The binder covered a long surface of the UPF0291 protein FAM23169_02469 from Lactobacillaceae, running from helices rich in aromatic and basic side chains, past an exposed strand, to a short helix beyond.

Target sequence: MNEQEKKELQSKISDDVFKELIPRINELAHKAKEEGLTELEKLEQAKLRKKYVAHFRENFKKQIEMMKVYDKNGHEVTPDKVKEVQRHKGLRDD

Starting minibinder, 94 residues: SPEYDTITVTIDGQEFIIVAPKEYMLPAQVAIVIGEIAEENGFDPNLKAEIEEKLEEVLEEKLPEYFDNSDDALLDAIAEELSTIPGVTVTRNN

Here is the predicted structure of the unmutated complex.
């Protein structure tokens, strides 16, 4: 996988809301460890965490496109819902 | 290939192996796929909901504390938390 394909795949996995949220969530987590958060920053952190979890649940289909599941004998047993996501995105033709 | 990761999931003694390129072995996707495995294979009907509840707990507690390396640490936290469910073991093989 080349660098452009990797960037495109990471963009598909992270929607625009996640791209805005993750840097700020990490910044607040880092600040909390080093000096503590103000009351406004604590409220912001709680709001951002809640928003992240909610968007994560809404976008689960975007997140499972490249995973396959096998049993102990090496037979593919990928769940049908995962296969349907892969078919819809053109990543599977069976 | 060195670009693929695997995660072994055991539910009630039945083994499943999740395979994806390393950059697609994303923490929340793993938990969602495990929930789909549980639903499709006729395990405890509440198991998928329990897996998703523990995913939410991990995301609320762990994600804001990690920087650019959060995927590996978050995967470790998810594997550890899901392994607290009776009959479930989640093991990262890399």
């Amino acid at each position: 996988m080349n660098e452009q394909e990797k960037k495109e795949l990471q963009s598909k996995i992270s929607d625009d809301v996640f791209k805005e949220l993750i840097p700020r969530i990490n910044e607040l987590a880092h600040k909390a460890k080093e000096e503590g958060l103000t009351e406004l920053e604590k409220l912001e952190q709680a709001k951002l965490r809640k928003k992240y979890v909610a968007h994560f649940r809404e976008n689960f289909k975007k997140q499972i496109e490249m995973m396959k599941v096998y049993d102990k004998n090496g037979h593919e047993v990928t769940p049908d819902k995962v296969k349907e996501v892969q078919r819809h995105k053109g990543l599977r033709d069976d | 290939s060195p670009e693929y990761d695997t995660i072994t999931v055991t539910i009630d003694g039945q083994e499943f192996i999740i395979v994806a390129p390393k950059e697609y072995m994303l923490p929340a996707q793993v938990a969602i796929v495990i929930g789909e495995i549980a639903e499709e294979n006729g395990f405890d009907p509440n198991l998928k909901a329990e897996i998703e509840e523990k995913l939410e707990e991990v995301l609320e507690e762990k994600l804001p504390e990690y920087f650019d390396n959060s995927d590996d640490a978050l995967l470790d936290a998810i594997a550890e938390e899901l392994s607290t469910i009776p009959g479930v073991t989640v093991t990262r093989n890399n």

At the outset, binder Ile17 and Val19 paired backbones with target Tyr70 and Lys68. The binder's first helix lay across target Phe56, Phe60, Ile64 and Met67, reaching Pro79 and Lys81, while its second helix and the following loop met target Arg57, Tyr52 and Arg49. All structures were predicted, and all outcomes came from comparing modelled interfaces rather than from measurement. Every substitution was in the binder.

Given lysine in place of Ile32, arginine in place of Glu60 and methionine in place of Asp68, the starting design was predicted to bind worse. Ile32 had rested against target Phe60, while the other two contributed little contact. The variant could not be placed reliably, leaving the cause open.

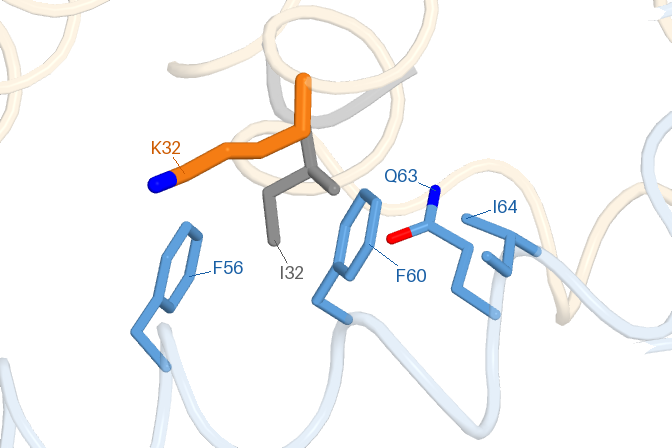
Lysine (orange) in place of Ile32 (gray), with target Phe56, Phe60 and Ile64 in blue. Dashes in these pictures mark polar contacts in a single prediction; a bond that most other predictions lack is treated as absent in the text.

In round two, valine in place of Leu55, methionine in place of Asp68 and threonine in place of Ser70 left predicted affinity about as it was. Val55 grazed target Phe56, Thr70 grazed target Asn26, and Met68 found no steady partner. The starting design stayed.

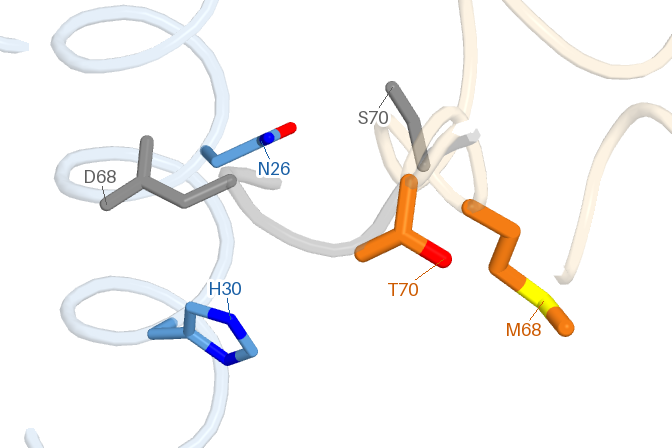
Methionine in place of Asp68 and threonine in place of Ser70, near target Asn26 and His30.

Engineered into the starting design, glycine in place of Glu15, threonine in place of Ile18 and proline in place of Glu65 greatly loosened predicted binding. No dependable complex emerged. Glu15 had lain against target Lys72, and glycine there may have destabilized the pairing strand, though its effect was not isolated.

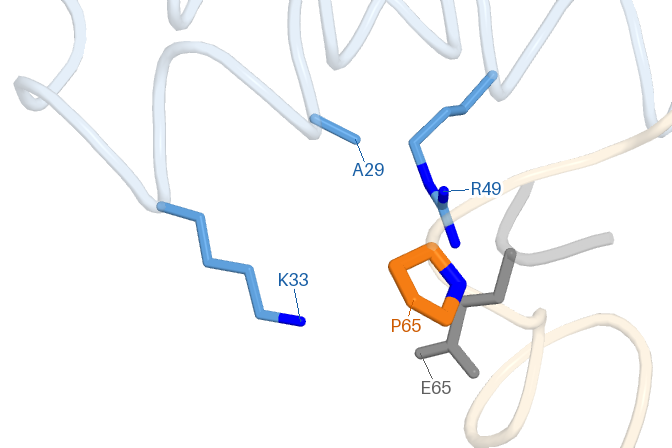
Proline in place of Glu65, near target Ala29, Lys33 and Arg49.

The variant with aspartate in place of each of Glu15, Glu56 and Glu65 was modelled as neither stronger nor weaker, and was not kept. Asp56 retained the salt bridge to target Arg57, while the shorter side chains gave up packing against target Val53 and Lys72 at little apparent cost.

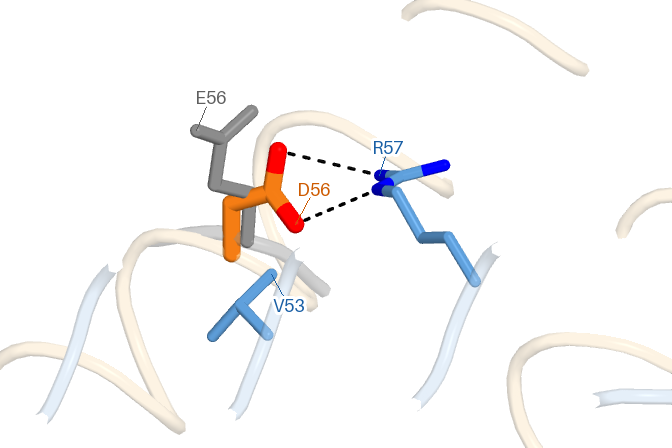
Aspartate in place of Glu56, with target Val53 and Arg57.

Round five evaluated glutamate in place of Val19, isoleucine in place of Val33 and methionine in place of Leu59, and predicted binding roughly matched the start. Glu19 still paired with target Lys68, as suits a bond made through the backbone. Ile33 additionally reached target Val82, and Met59 traded target Phe56 for Val53. None was carried forward.

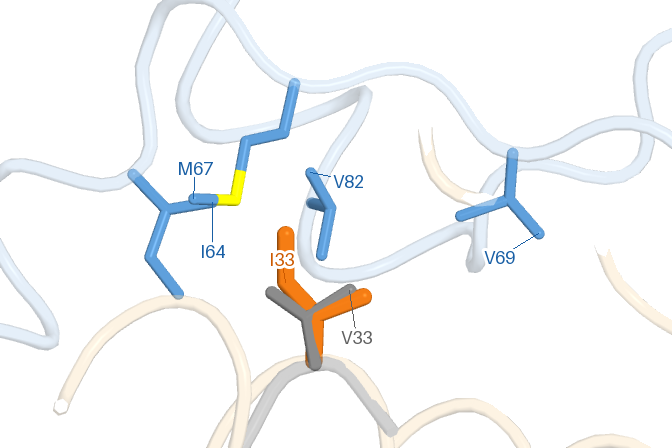
Isoleucine in place of Val33, among target Ile64, Met67 and Val82.

Given asparagine in place of Leu26, glutamate in place of Pro64 and proline in place of Phe67, the binder was expected to bind much as before. Glu64 formed a salt bridge with target Arg49, and Pro67 met target Asn26 and His30, but the added contacts brought no clear advantage, so the start remained.

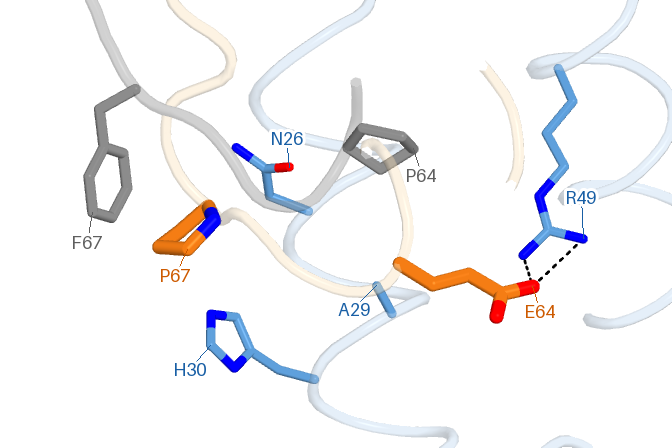
Glutamate in place of Pro64 and proline in place of Phe67, with target Asn26, His30 and Arg49.

In round seven, lysine in place of Ile32, proline in place of Phe67 and threonine in place of Ser70 improved predicted affinity, giving the best design so far. The binder shifted, and Lys32 lay against target Phe60 and Ile64 while hydrogen bonding to the Phe60 backbone, a fitting role for a greasy stem with a polar tip. Thr70 nestled against target Ile25 and Tyr52 and hydrogen bonded to Asn26, where serine had made no steady contact. Pro67 only brushed the target. Each had appeared earlier in other company without a gain, so the combination probably mattered.

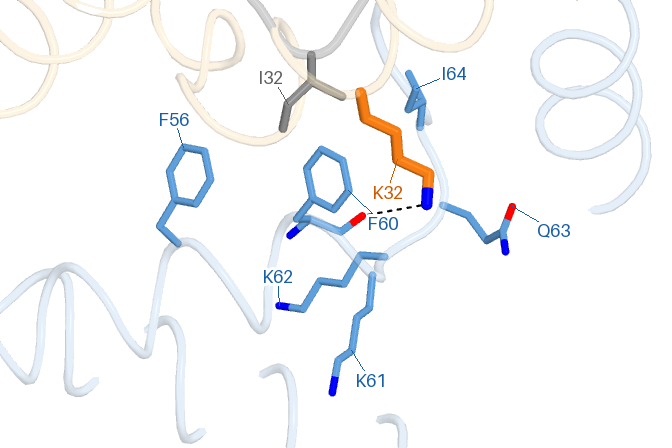
Lysine in place of Ile32, with target Phe60, Lys61 and Ile64.

Introduced into this new design, leucine in place of Tyr24, tyrosine in place of Val30 and tryptophan in place of Leu59 sharply loosened modelled binding. The originals had touched target Met66, Met67, Phe56 and Arg57. Two bulkier rings may have crowded the interface, but there was no trustworthy structure to check.

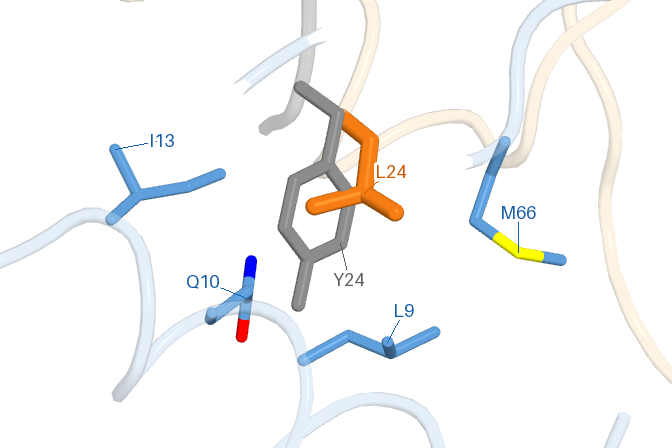
Leucine in place of Tyr24, near target Ile13 and Met66.

A variant with methionine in place of Ile17, arginine in place of Glu39 and arginine in place of Pro64 was predicted to be much the weaker binder. Its placement was uncertain. Ile17 and Pro64 had made backbone hydrogen bonds to target Tyr70 and Arg49, and Glu39 a salt bridge to target Lys81, which arginine would plausibly repel.

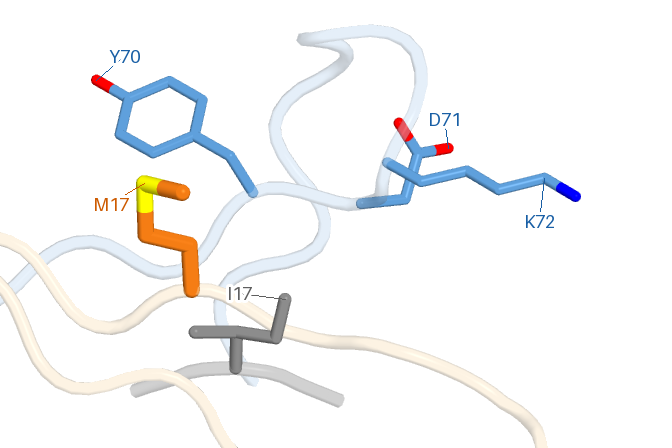
Methionine in place of Ile17, beside target Tyr70, Asp71 and Lys72.

Round ten evaluated histidine in place of Gln29, leucine in place of Val30 and aspartate in place of Glu40, and computed binding was far weaker. Gln29 had hydrogen bonded to the target backbone at Asn59, and Glu40 at Asp80 and Lys81. Such bonds depend on reach and geometry, which the replacements perhaps lacked; no convincing complex formed.

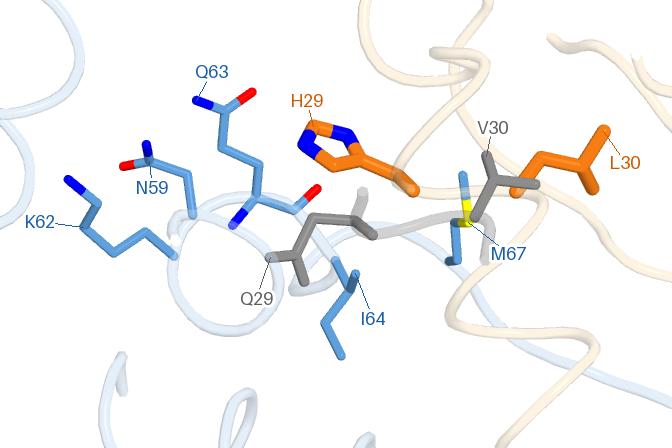
Histidine in place of Gln29 and leucine in place of Val30, with target Asn59, Ile64 and Met67.

Given leucine in place of Ile18, lysine in place of Met25 and proline in place of Ala28, the binder was expected to bind far worse. Ala28 had fitted against target Phe56, Asn59 and Phe60, whereas proline, which can distort a helix, kept only Phe56. Leu18 moved from target Met67 to Val69, and Lys25 had no steady partner.

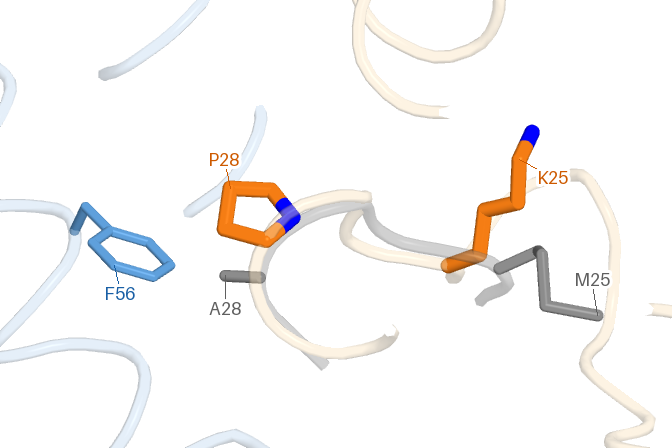
Proline in place of Ala28 and lysine in place of Met25, with target Phe56.

In round twelve, glutamine in place of Glu15, aspartate in place of Glu56 and threonine in place of Asn69 greatly weakened predicted affinity. The contacts did little to explain it: those with target Lys72 and Arg57 survived, although binder Lys32 slipped off target Ile64.

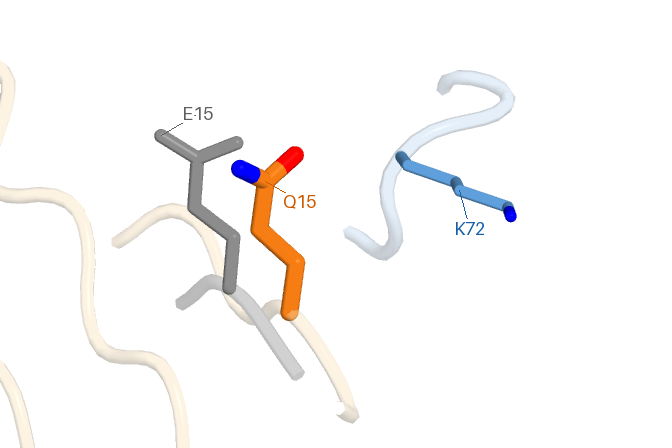
Glutamine in place of Glu15, beside target Lys72.

Built into the best design so far, leucine in place of Tyr24, methionine in place of Glu39 and lysine in place of Glu60 severely loosened modelled binding. Leu24 still touched target Met66, but neutral Met39 lost the salt bridge to target Lys81, one plausible cause. Position 60 lost only a glancing contact with target Arg57.

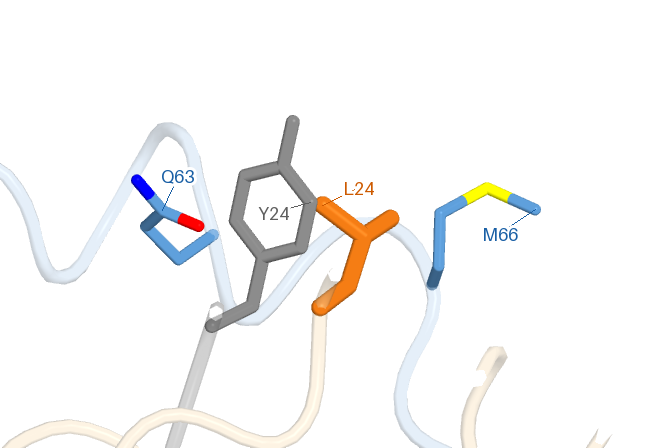
Leucine in place of Tyr24, with target Gln63 and Met66.

The variant with leucine in place of Ala28, alanine in place of Glu40 and tryptophan in place of Asp68 was computed to be far weaker. Leu28 kept only target Phe56, and Ala40 lost the hydrogen bonds to the target backbone. Trp68 reached target Asn26 and Tyr52 but surrendered a salt bridge to Lys33. Any of these losses could have contributed.

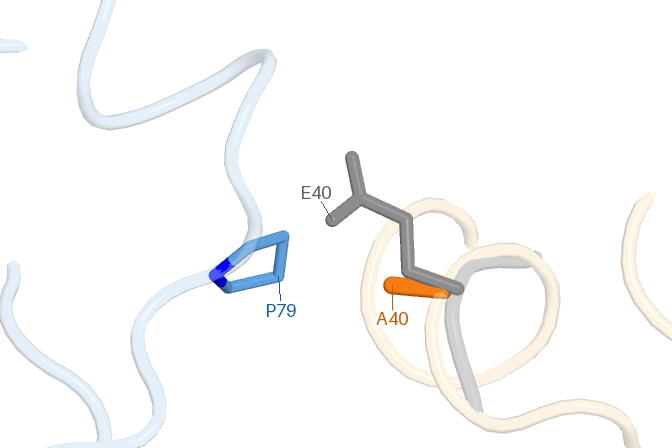
Alanine in place of Glu40, beside target Pro79.

Round fifteen evaluated valine in place of Glu36, tryptophan in place of Glu65 and methionine in place of Thr70. This binder was predicted to bind far more strongly and became the best design so far. Val36 kept target Pro79 and added packing against Lys81. Trp65 lay against target Gln45 and Arg49, retaining the backbone hydrogen bond to Gln45 but not Arg49. Met70 held target Ile25, Tyr52 and the backbone bond to Asn26, giving up threonine's side-chain bond. More nonpolar contact probably helped, though no single substitution could be credited.

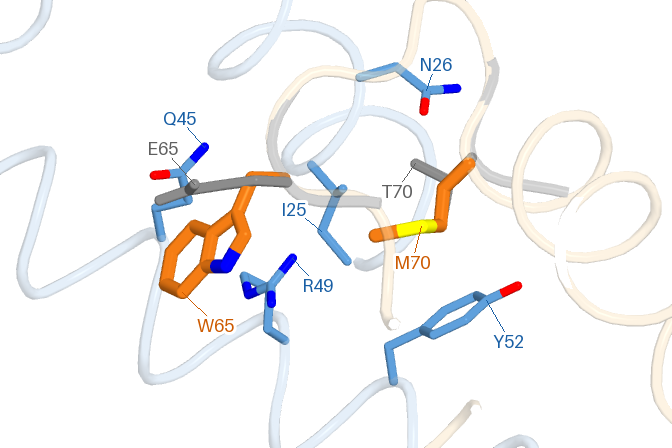
Methionine in place of Thr70 and tryptophan in place of Glu65, with target Ile25, Gln45, Arg49 and Tyr52.

Given aspartate in place of Glu39, isoleucine in place of Leu59 and threonine in place of Asp71, that design was expected to bind far worse. Asp39 kept the charge but apparently fell short of target Lys81, and Thr71 lost a hydrogen bond to target Tyr52. Ile59 still met target Phe56, while binder Lys32 and Trp65 both lost hydrogen bonds.

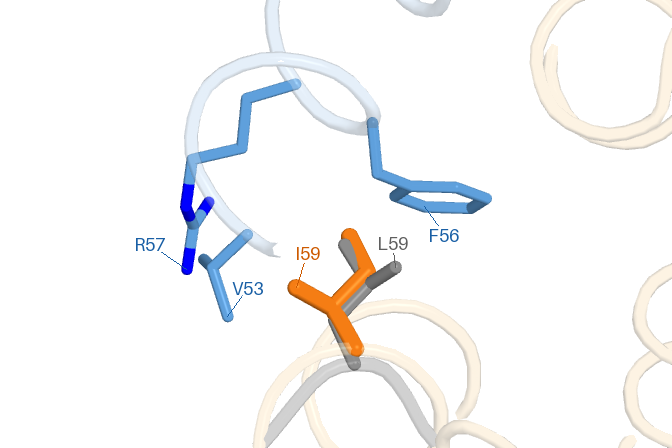
Isoleucine in place of Leu59, with target Val53, Phe56 and Arg57.

In round seventeen, alanine in place of Lys32, isoleucine in place of Glu40 and threonine in place of Leu59 greatly weakened predicted affinity. The complex was too uncertain to read, but removing two side chains that had bonded to the target backbone, and shrinking one that had covered target Phe56, offered a likely explanation.

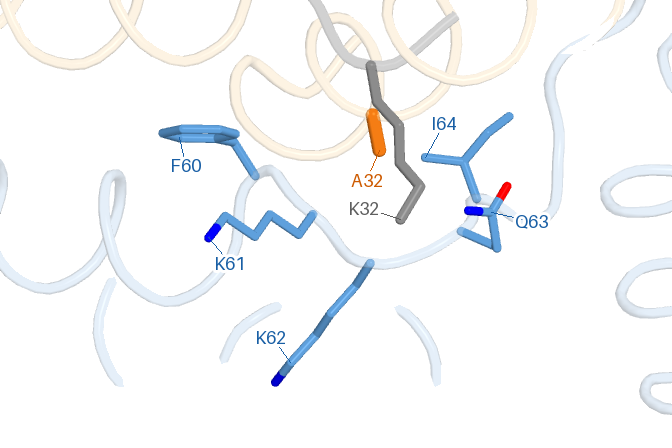
Alanine in place of Lys32, near target Phe60 and Ile64.

The best design overall came from round fifteen. It carried Lys32, Val36, Trp65, Pro67 and Met70, and was predicted to bind far better than the start.

Final sequence: SPEYDTITVTIDGQEFIIVAPKEYMLPAQVAKVIGVIAEENGFDPNLKAEIEEKLEEVLEEKLPWYPDNMDDALLDAIAEELSTIPGVTVTRNN

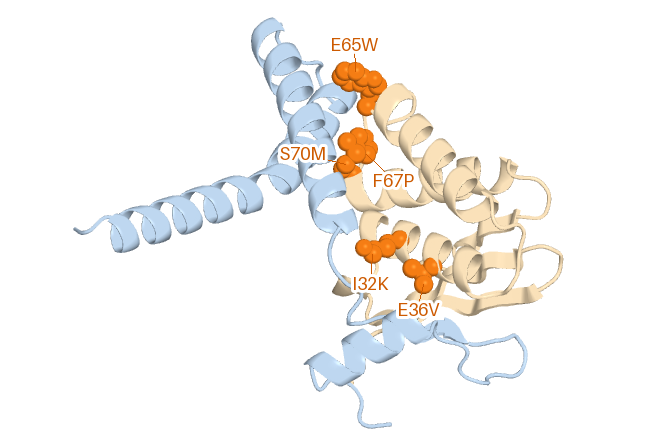
The final complex, with the target pale blue, the binder pale orange and side chains that differ from the start as orange spheres.

The predictions favored a binder that paired its strand, at positions 17 and 19, with target Tyr70 and Lys68, and covered the hydrophobic patch around target Phe56, Phe60 and Ile64. There they favored a small residue at binder position 28, a long one with a hydrogen-bonding tip at 32, and leucine at 59, where methionine was also tolerated in the starting design. Toward the edges, they favored nonpolar side chains together at binder positions 36, 65 and 70, against target Pro79, Arg49 and Tyr52 respectively, with glutamates at 39 and 40 reaching target Lys81 and the nearby backbone.

They argued against shortening or neutralizing either glutamate, reversing the charge at 39, enlarging binder Ala28, or putting leucine in place of Tyr24. Every variant with one of those changes fared far worse, although each carried other substitutions that may have shared the blame.